User: The target is a YtkA-like domain-containing protein.

Target sequence: MNKIKGFYLLAALTIAITGCGKAKSTTSNTSSFTPTLEVAYVVKDDAVTLSFTTDLKISKEHYDQQRVEGEGHIHISLDKGDKIVVTEKQKVLDHLSKGTHEVKISLHNNDHTPYDVSKTVTFDVK

Starting nanobody sequence: QVQLVETGGGLVQPGGSLRLSCTASGFNFRYSDMYWVRQAPGKGLEWLSGISGDDDKESYARSVKGRFTISRDNAKNTLYLQMNSLQPDDTAVYFCVKKKEGPNGDPPNENWGQGTQVTVSS

The two are predicted to dock like this:
Amino acid sequence: MNKIKGFYLLAALTIAITGCGKAKSTTSNTSSFTPTLEVAYVVKDDAVTLSFTTDLKISKEHYDQQRVEGEGHIHISLDKGDKIVVTEKQKVLDHLSKGTHEVKISLHNNDHTPYDVSKTVTFDVK
Amino acid sequence: QVQLVETGGGLVQPGGSLRLSCTASGFNFRYSDMYWVRQAPGKGLEWLSGISGDDDKESYARSVKGRFTISRDNAKNTLYLQMNSLQPDDTAVYFCVKKKEGPNGDPPNENWGQGTQVTVSS
Repeated sequence: MNKIKGFYLLAALTIAITGCGKAKSTTSNTSSFTPTLEVAYVVKDDAVTLSFTTDLKISKEHYDQQRVEGEGHIHISLDKGDKIVVTEKQKVLDHLSKGTHEVKISLHNNDHTPYDVSKTVTFDVK
Repeated sequence: QVQLVETGGGLVQPGGSLRLSCTASGFNFRYSDMYWVRQAPGKGLEWLSGISGDDDKESYARSVKGRFTISRDNAKNTLYLQMNSLQPDDTAVYFCVKKKEGPNGDPPNENWGQGTQVTVSS
């Protein structure tokens, strides 16, 4: 029966920790920017010209890229149709059929997430 | 990096059903337009169905309307195609596609999965 009178190193480190640790927030900032949108339209023959007034910075250069605060682009849906992406402040829709048309205009971030700002315009083509 | 991975293909008898899945990563899936497209042996590509990133509006090719249903689960970043009443001419490779509309009428750009084989045979 071997009793080991061993050499042992005992490192007793007593640290009185009196700090108030606060958990760091890991939440990314959300945008506080809400753009404004005004839409004007002029119908002539079988076409409509839409003009957009907004404080959103319209950016073709950053389209489909990560968000930049205050930047984005426009989505248009004619008659509940497929999305048209616009990176300019005016759009002409032509060759419209006779009758009543509806256009929904909405503002989106560079990554296509919505600003939840939209307008719907209704007009007739004779 | 956009990644699209299709699963759920296989062999099924005529009149049967399959559900295809497409797991997506590397982009904002919830707000992206997504399609299903197929290629039958010896034929070109055929668009089947789409779902809009803006309002989840669904659209269908006439050849599959009433038999196929597109859907997605944004919590799982997964697009689905439920296929019912399958027939031998539904035999094809099925692809999941992310569409990026071109601004101001520029050509659209697309990202494609690798595809999953569906075979309808006795």

Model: All structures and outcomes discussed here are computed predictions, plausible but unverified by measurement.

User: How does Y31I look for binding?

Model: Very poor; predicted binding deteriorates sharply. The binder's Tyr31, in CDR1, lies against the target's His112, Thr113 and Pro114. With isoleucine, the nanobody cannot be placed reliably, suggesting that a branched aliphatic side chain cannot replace the broad aromatic ring. The starting sequence remains the working design.

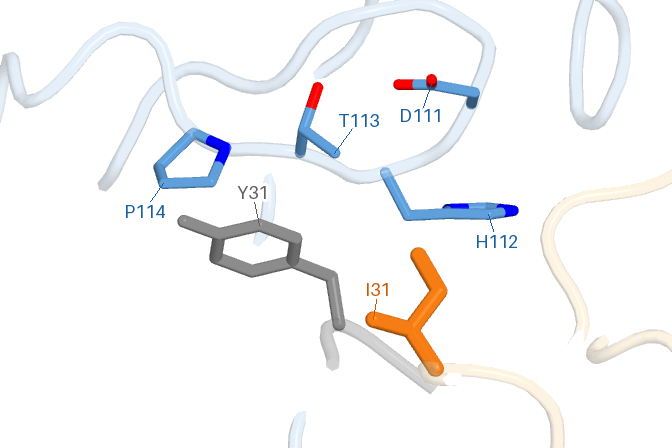
Y31I beside target His112, Thr113 and Pro114, with the old side chain gray, the new one orange and target residues blue. Dashes in these pictures mark polar contacts in a single prediction; some don't hold up in repeat predictions, and the text doesn't count them.

User: Evaluate Y31K+D54Y against the working design.

Model: It probably underperforms by a wide margin. Besides losing the Tyr31 ring, the binder gives up Asp54 in CDR2, which hydrogen-bonds to target His75 and forms a salt bridge with target Lys83. No dependable complex emerges, and the two mutations' effects cannot be separated.

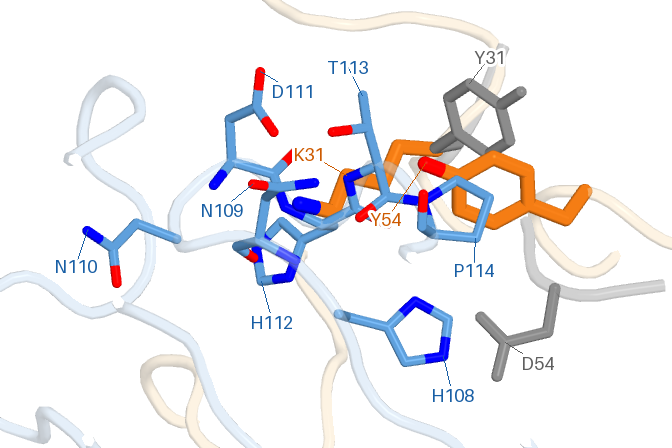
Y31K+D54Y overlaid on the earlier pose, near target His108 through Pro114.

User: How does E101P+N104D alter the way the binder recognises the target?

Model: Predicted recognition is about the same, so neither CDR3 mutation is kept. Pro101 preserves the glutamate's backbone hydrogen bond to target Tyr63 and adds contact with Lys83. Asp104 retains the asparagine's hydrogen bonds to target Val85 and Thr87. Its charge pairs with target Lys60 but also sits near Glu88, so attraction and repulsion may cancel.

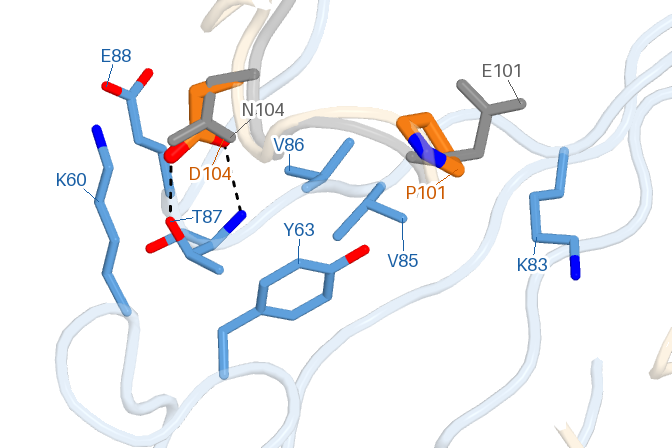
E101P+N104D with target Lys60, Tyr63, Lys83 and Val85 through Glu88.

User: Should I prioritize N104D alone when choosing which binders to make?

Model: There is no particular reason to; predicted binding is essentially unchanged. The binder shifts, and Asp104 keeps the same hydrogen bonds while resting against target Val86, Thr87 and Glu88. The added contact may be offset by Glu88's like charge. The working design stays.

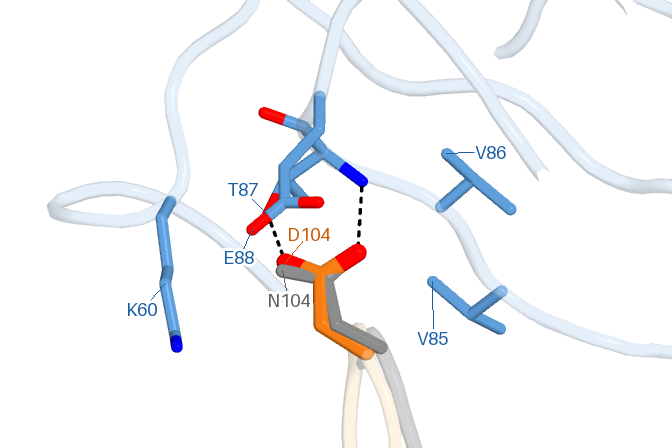
N104D beside target Lys60 and Val85 through Glu88.

User: How does P103I look?

Model: Poor; binding is expected to deteriorate. The binder's Pro103 nestles among target Lys60, Tyr63 and Thr87, whereas the isoleucine design has no trustworthy placement. Proline's rigid ring may hold CDR3 in a shape that fits this patch, and it is retained.

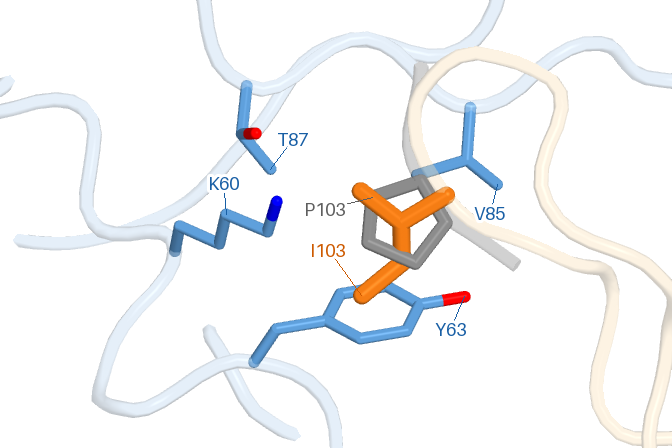
P103I overlaid on the earlier pose, near target Lys60, Tyr63 and Thr87.

User: Evaluate E101P alone against the working design.

Model: It probably matches it, and is not adopted. Proline trades contact with target Val85 for Lys83 and keeps the hydrogen bond to Tyr63. That bond uses the binder's backbone, which may explain why this swap is tolerated.

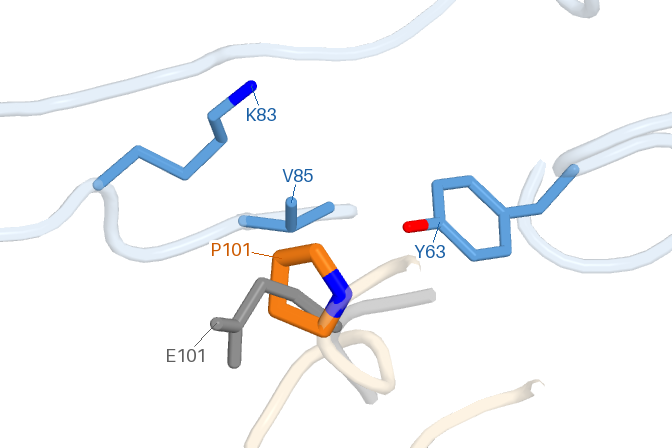
E101P with target Tyr63, Lys83 and Val85.

User: How does K100S+N104D alter recognition?

Model: Predicted recognition improves, and this becomes the working design. In CDR3, Lys100 leans against target Tyr63 and Asp64; the smaller Ser100 hydrogen-bonds to Asp64 instead. The binder repositions, and its Asn109 also bonds to Asp64, although its Asp54 loses the bond to target His75 and its Glu101 leaves target Val85. Asp104 behaves as it does alone. Since N104D by itself is neutral, the gain probably comes from K100S or from the pairing.

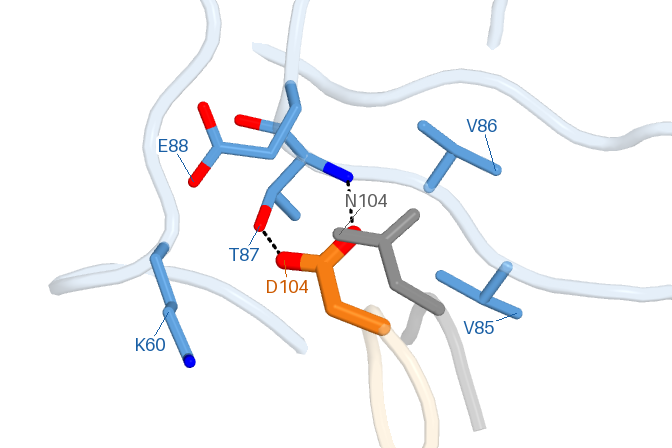
N104D near target Lys60 and Val85 through Glu88, with the old binder overlaid on the new pose.

User: Should I prioritize N109W?

Model: Not especially; modelled binding stays level, so Asn109 remains. Tryptophan replaces this CDR3 residue's hydrogen bond to target Asp64 with packing against Tyr63 and Asp64. As the binder shifts, its Asn28 gains a hydrogen bond to target Thr113. The exchange appears roughly even.

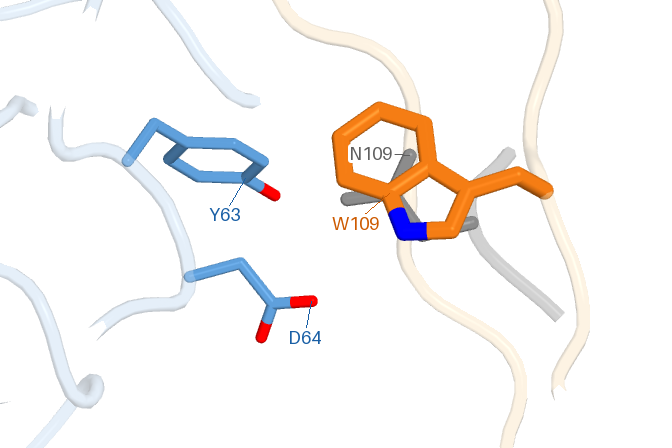
N109W beside target Tyr63 and Asp64.

User: How does Y31T look for binding?

Model: Very poor; predicted binding drops steeply, with no reliable bound arrangement. Threonine has a hydroxyl, like tyrosine, but probably lacks the reach and flat surface to cover target His112, Thr113 and Pro114. The binder keeps Tyr31.

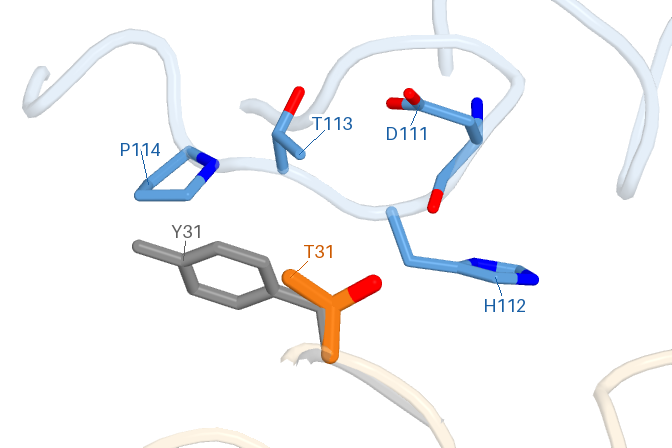
Y31T overlaid on the earlier pose, near target Asp111 through Pro114.

User: Evaluate how S100T compares with the working design.

Model: It probably outperforms it, and is carried forward. Serine's hydrogen bond to target Asp64 gives way to threonine packing against both Tyr63 and Asp64. The added methyl group may fill space that serine leaves open, without lysine's length.

The binder also resettles: its Asp54 regains the bond to target His75 and lies against Lys83, while its Lys57 bonds to the backbone of target Lys80. In exchange, binder Tyr31 loses contact with target His112, and binder Lys98 and Asn109 lose their respective salt bridge and hydrogen bond to target Asp64.

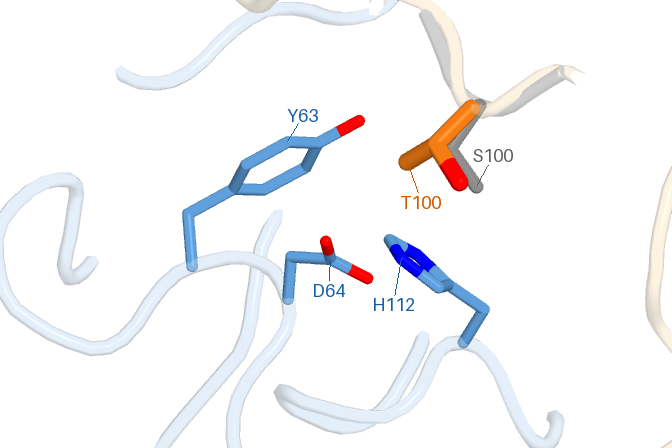
S100T near target Tyr63, Asp64 and His112, with the old binder overlaid on the new pose.

User: What does D54N+E101D do to recognition?

Model: Recognition is predicted to worsen greatly, and the pair is dropped. Asn54 lacks the charge that pairs with target Lys83, and Asp101 shortens the residue whose backbone bonds to target Tyr63. The missing salt bridge is a plausible cause, but with no credible complex and neither mutation tried alone, that remains uncertain.

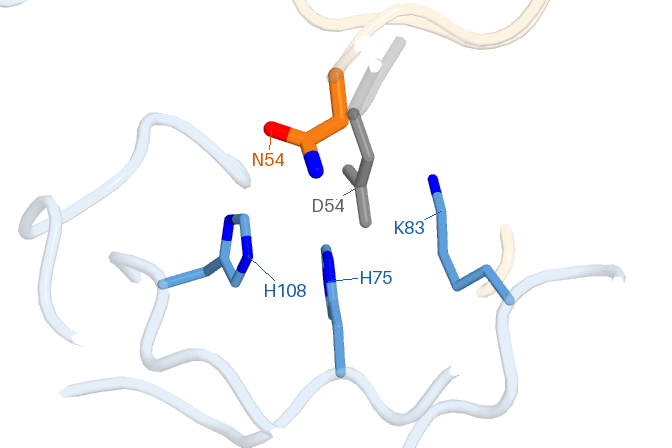
D54N overlaid on the earlier pose, near target His75, Lys83 and His108.

User: Does N111D deserve priority?

Model: Yes; predicted binding rises, and it joins the working design. The binder's Asn111, in CDR3, has no consistent target contact, and aspartate there only grazes target Lys3. The pose moves, costing binder Asp104 a salt bridge with target Lys60. A negative charge might suit the target's lysine-rich N-terminus, but the contacts do not really explain the gain.

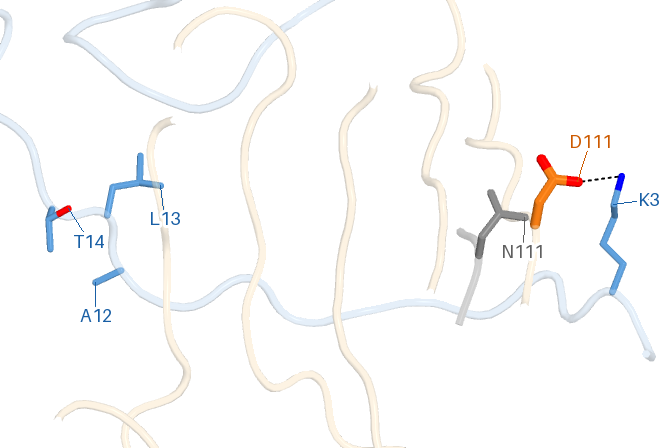
N111D with target Lys3, Ala12, Leu13 and Thr14.

User: How does N28L+D104Q look for binding?

Model: Poor; computed binding weakens, so neither is kept. In CDR1, Asn28 only brushes target Asp111 and Thr113, whereas leucine presses against that aspartate. Gln104 keeps the hydrogen bonds to target Val85 and Thr87, adds one to the Glu88 backbone and removes the like-charge pairing. Binder Lys57 switches from the target's Lys80 backbone to a salt bridge with Asp82. A greasy leucine against a charged residue may be costly, but the contacts give no clear cause.

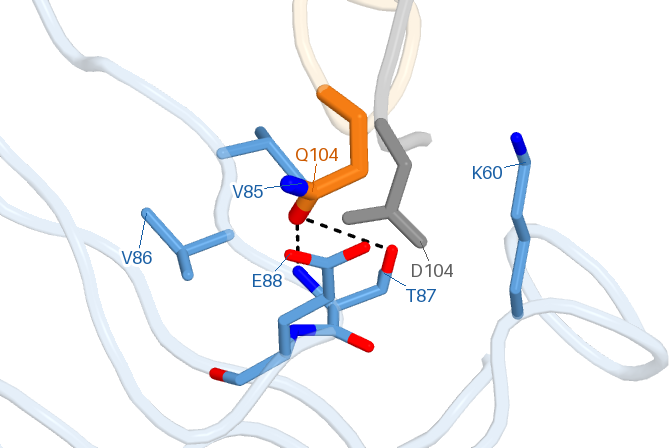
D104Q beside target Lys60 and Val85 through Glu88.

User: Evaluate K98P against the working design.

Model: It probably falls far short, and is set aside. Binder Lys98, at the base of CDR3, now scarcely reaches target Asp64, yet proline leaves the nanobody without a convincing placement. Proline removes a backbone hydrogen-bond donor and restricts the chain, so it may distort the whole loop.

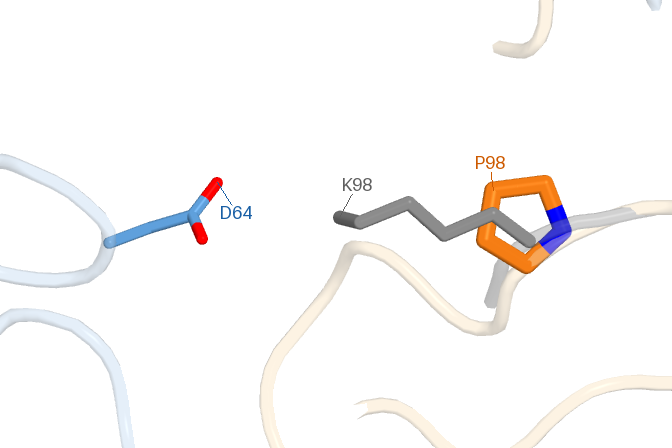
K98P overlaid on the earlier pose, near target Asp64.

User: How does Y31A alter recognition?

Model: Modelled recognition becomes much worse, so tyrosine stays. Its ring covers target Thr113 and Pro114, while alanine meets only His112 in a shifted pose. Binder Asp54 and Lys57 lose their hydrogen bonds to target His75 and Lys80. New links from binder Asn28 to target Asp111 and from binder Lys98 to target Asp64 apparently cannot compensate.

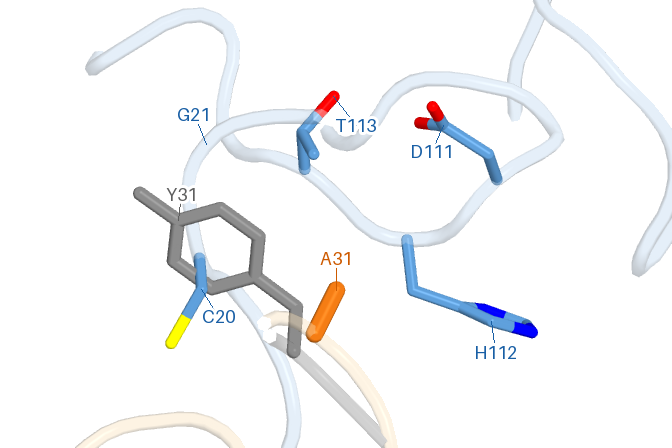
Y31A near target Asp111, His112 and Thr113, with the old binder overlaid on the new pose.

User: Should I prioritize S59R?

Model: There is little reason to; expected binding is about the same, and the working design stands. In CDR2, Ser59 skims target Ala12, while arginine forms a salt bridge with target Asp82 as the pose adjusts. The cost of immobilising and desolvating a long, charged side chain may cancel that attraction.

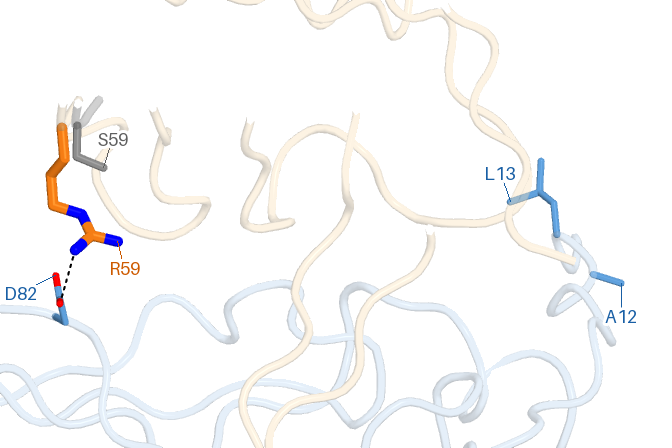
S59R with target Ala12, Leu13 and Asp82.

User: How does Y31G+D104Y look for binding?

Model: Very poor; predicted binding falls sharply, and no well-defined complex results. Glycine removes the ring resting on target Thr113 and Pro114, while Tyr104 puts a bulky group where aspartate fits along target Val85 through Glu88. Given the other substitutions at binder position 31, losing the ring could suffice, so Tyr104's own effect is unknown.

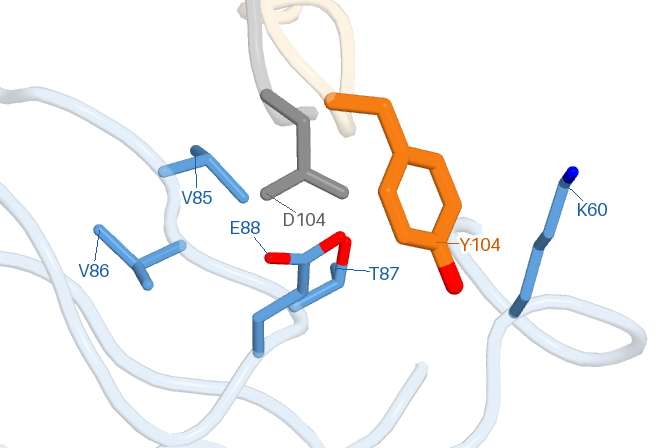
D104Y beside target Lys60 and Val85 through Glu88.

User: Which design ranks highest overall?

Model: The one carrying K100T+N104D+N111D. It is predicted to bind far better than the start, with moderate confidence in its modelled interface.

Final sequence: QVQLVETGGGLVQPGGSLRLSCTASGFNFRYSDMYWVRQAPGKGLEWLSGISGDDDKESYARSVKGRFTISRDNAKNTLYLQMNSLQPDDTAVYFCVKKTEGPDGDPPNEDWGQGTQVTVSS

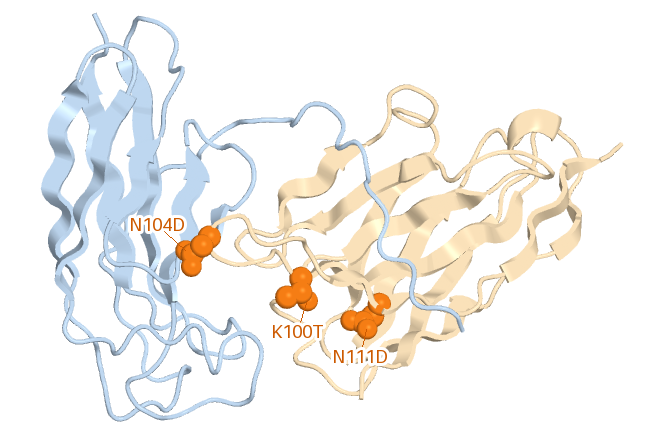
The final complex, with the target pale blue, the binder pale orange and the K100T+N104D+N111D side chains as orange spheres.

User: What does this target want from a binder?

Model: The predictions favor tyrosine at binder position 31, against target Thr113 and Pro114. They also favor keeping the binder's acidic Asp33 and Asp54 around target Lys83, with Asp54 bonding to target His75 and binder Lys57 reaching the target's Lys80 backbone.

In CDR3, they favor a compact threonine at 100 against target Tyr63 and Asp64, proline at 103 among target Lys60, Tyr63 and Thr87, and aspartate at 111, for unclear reasons. Binder position 101 bonds to target Tyr63 through its backbone and accepts glutamate or proline. Position 104 suits a short polar residue, asparagine or aspartate, bonding to target Val85 and Thr87, while binder Asp106 pairs with target Lys60.

The predictions argue against small or aliphatic residues at binder position 31, proline at 98 and isoleucine at 103. Replacing binder Asp54 or enlarging residue 104 also looks risky, though both are seen only alongside other mutations.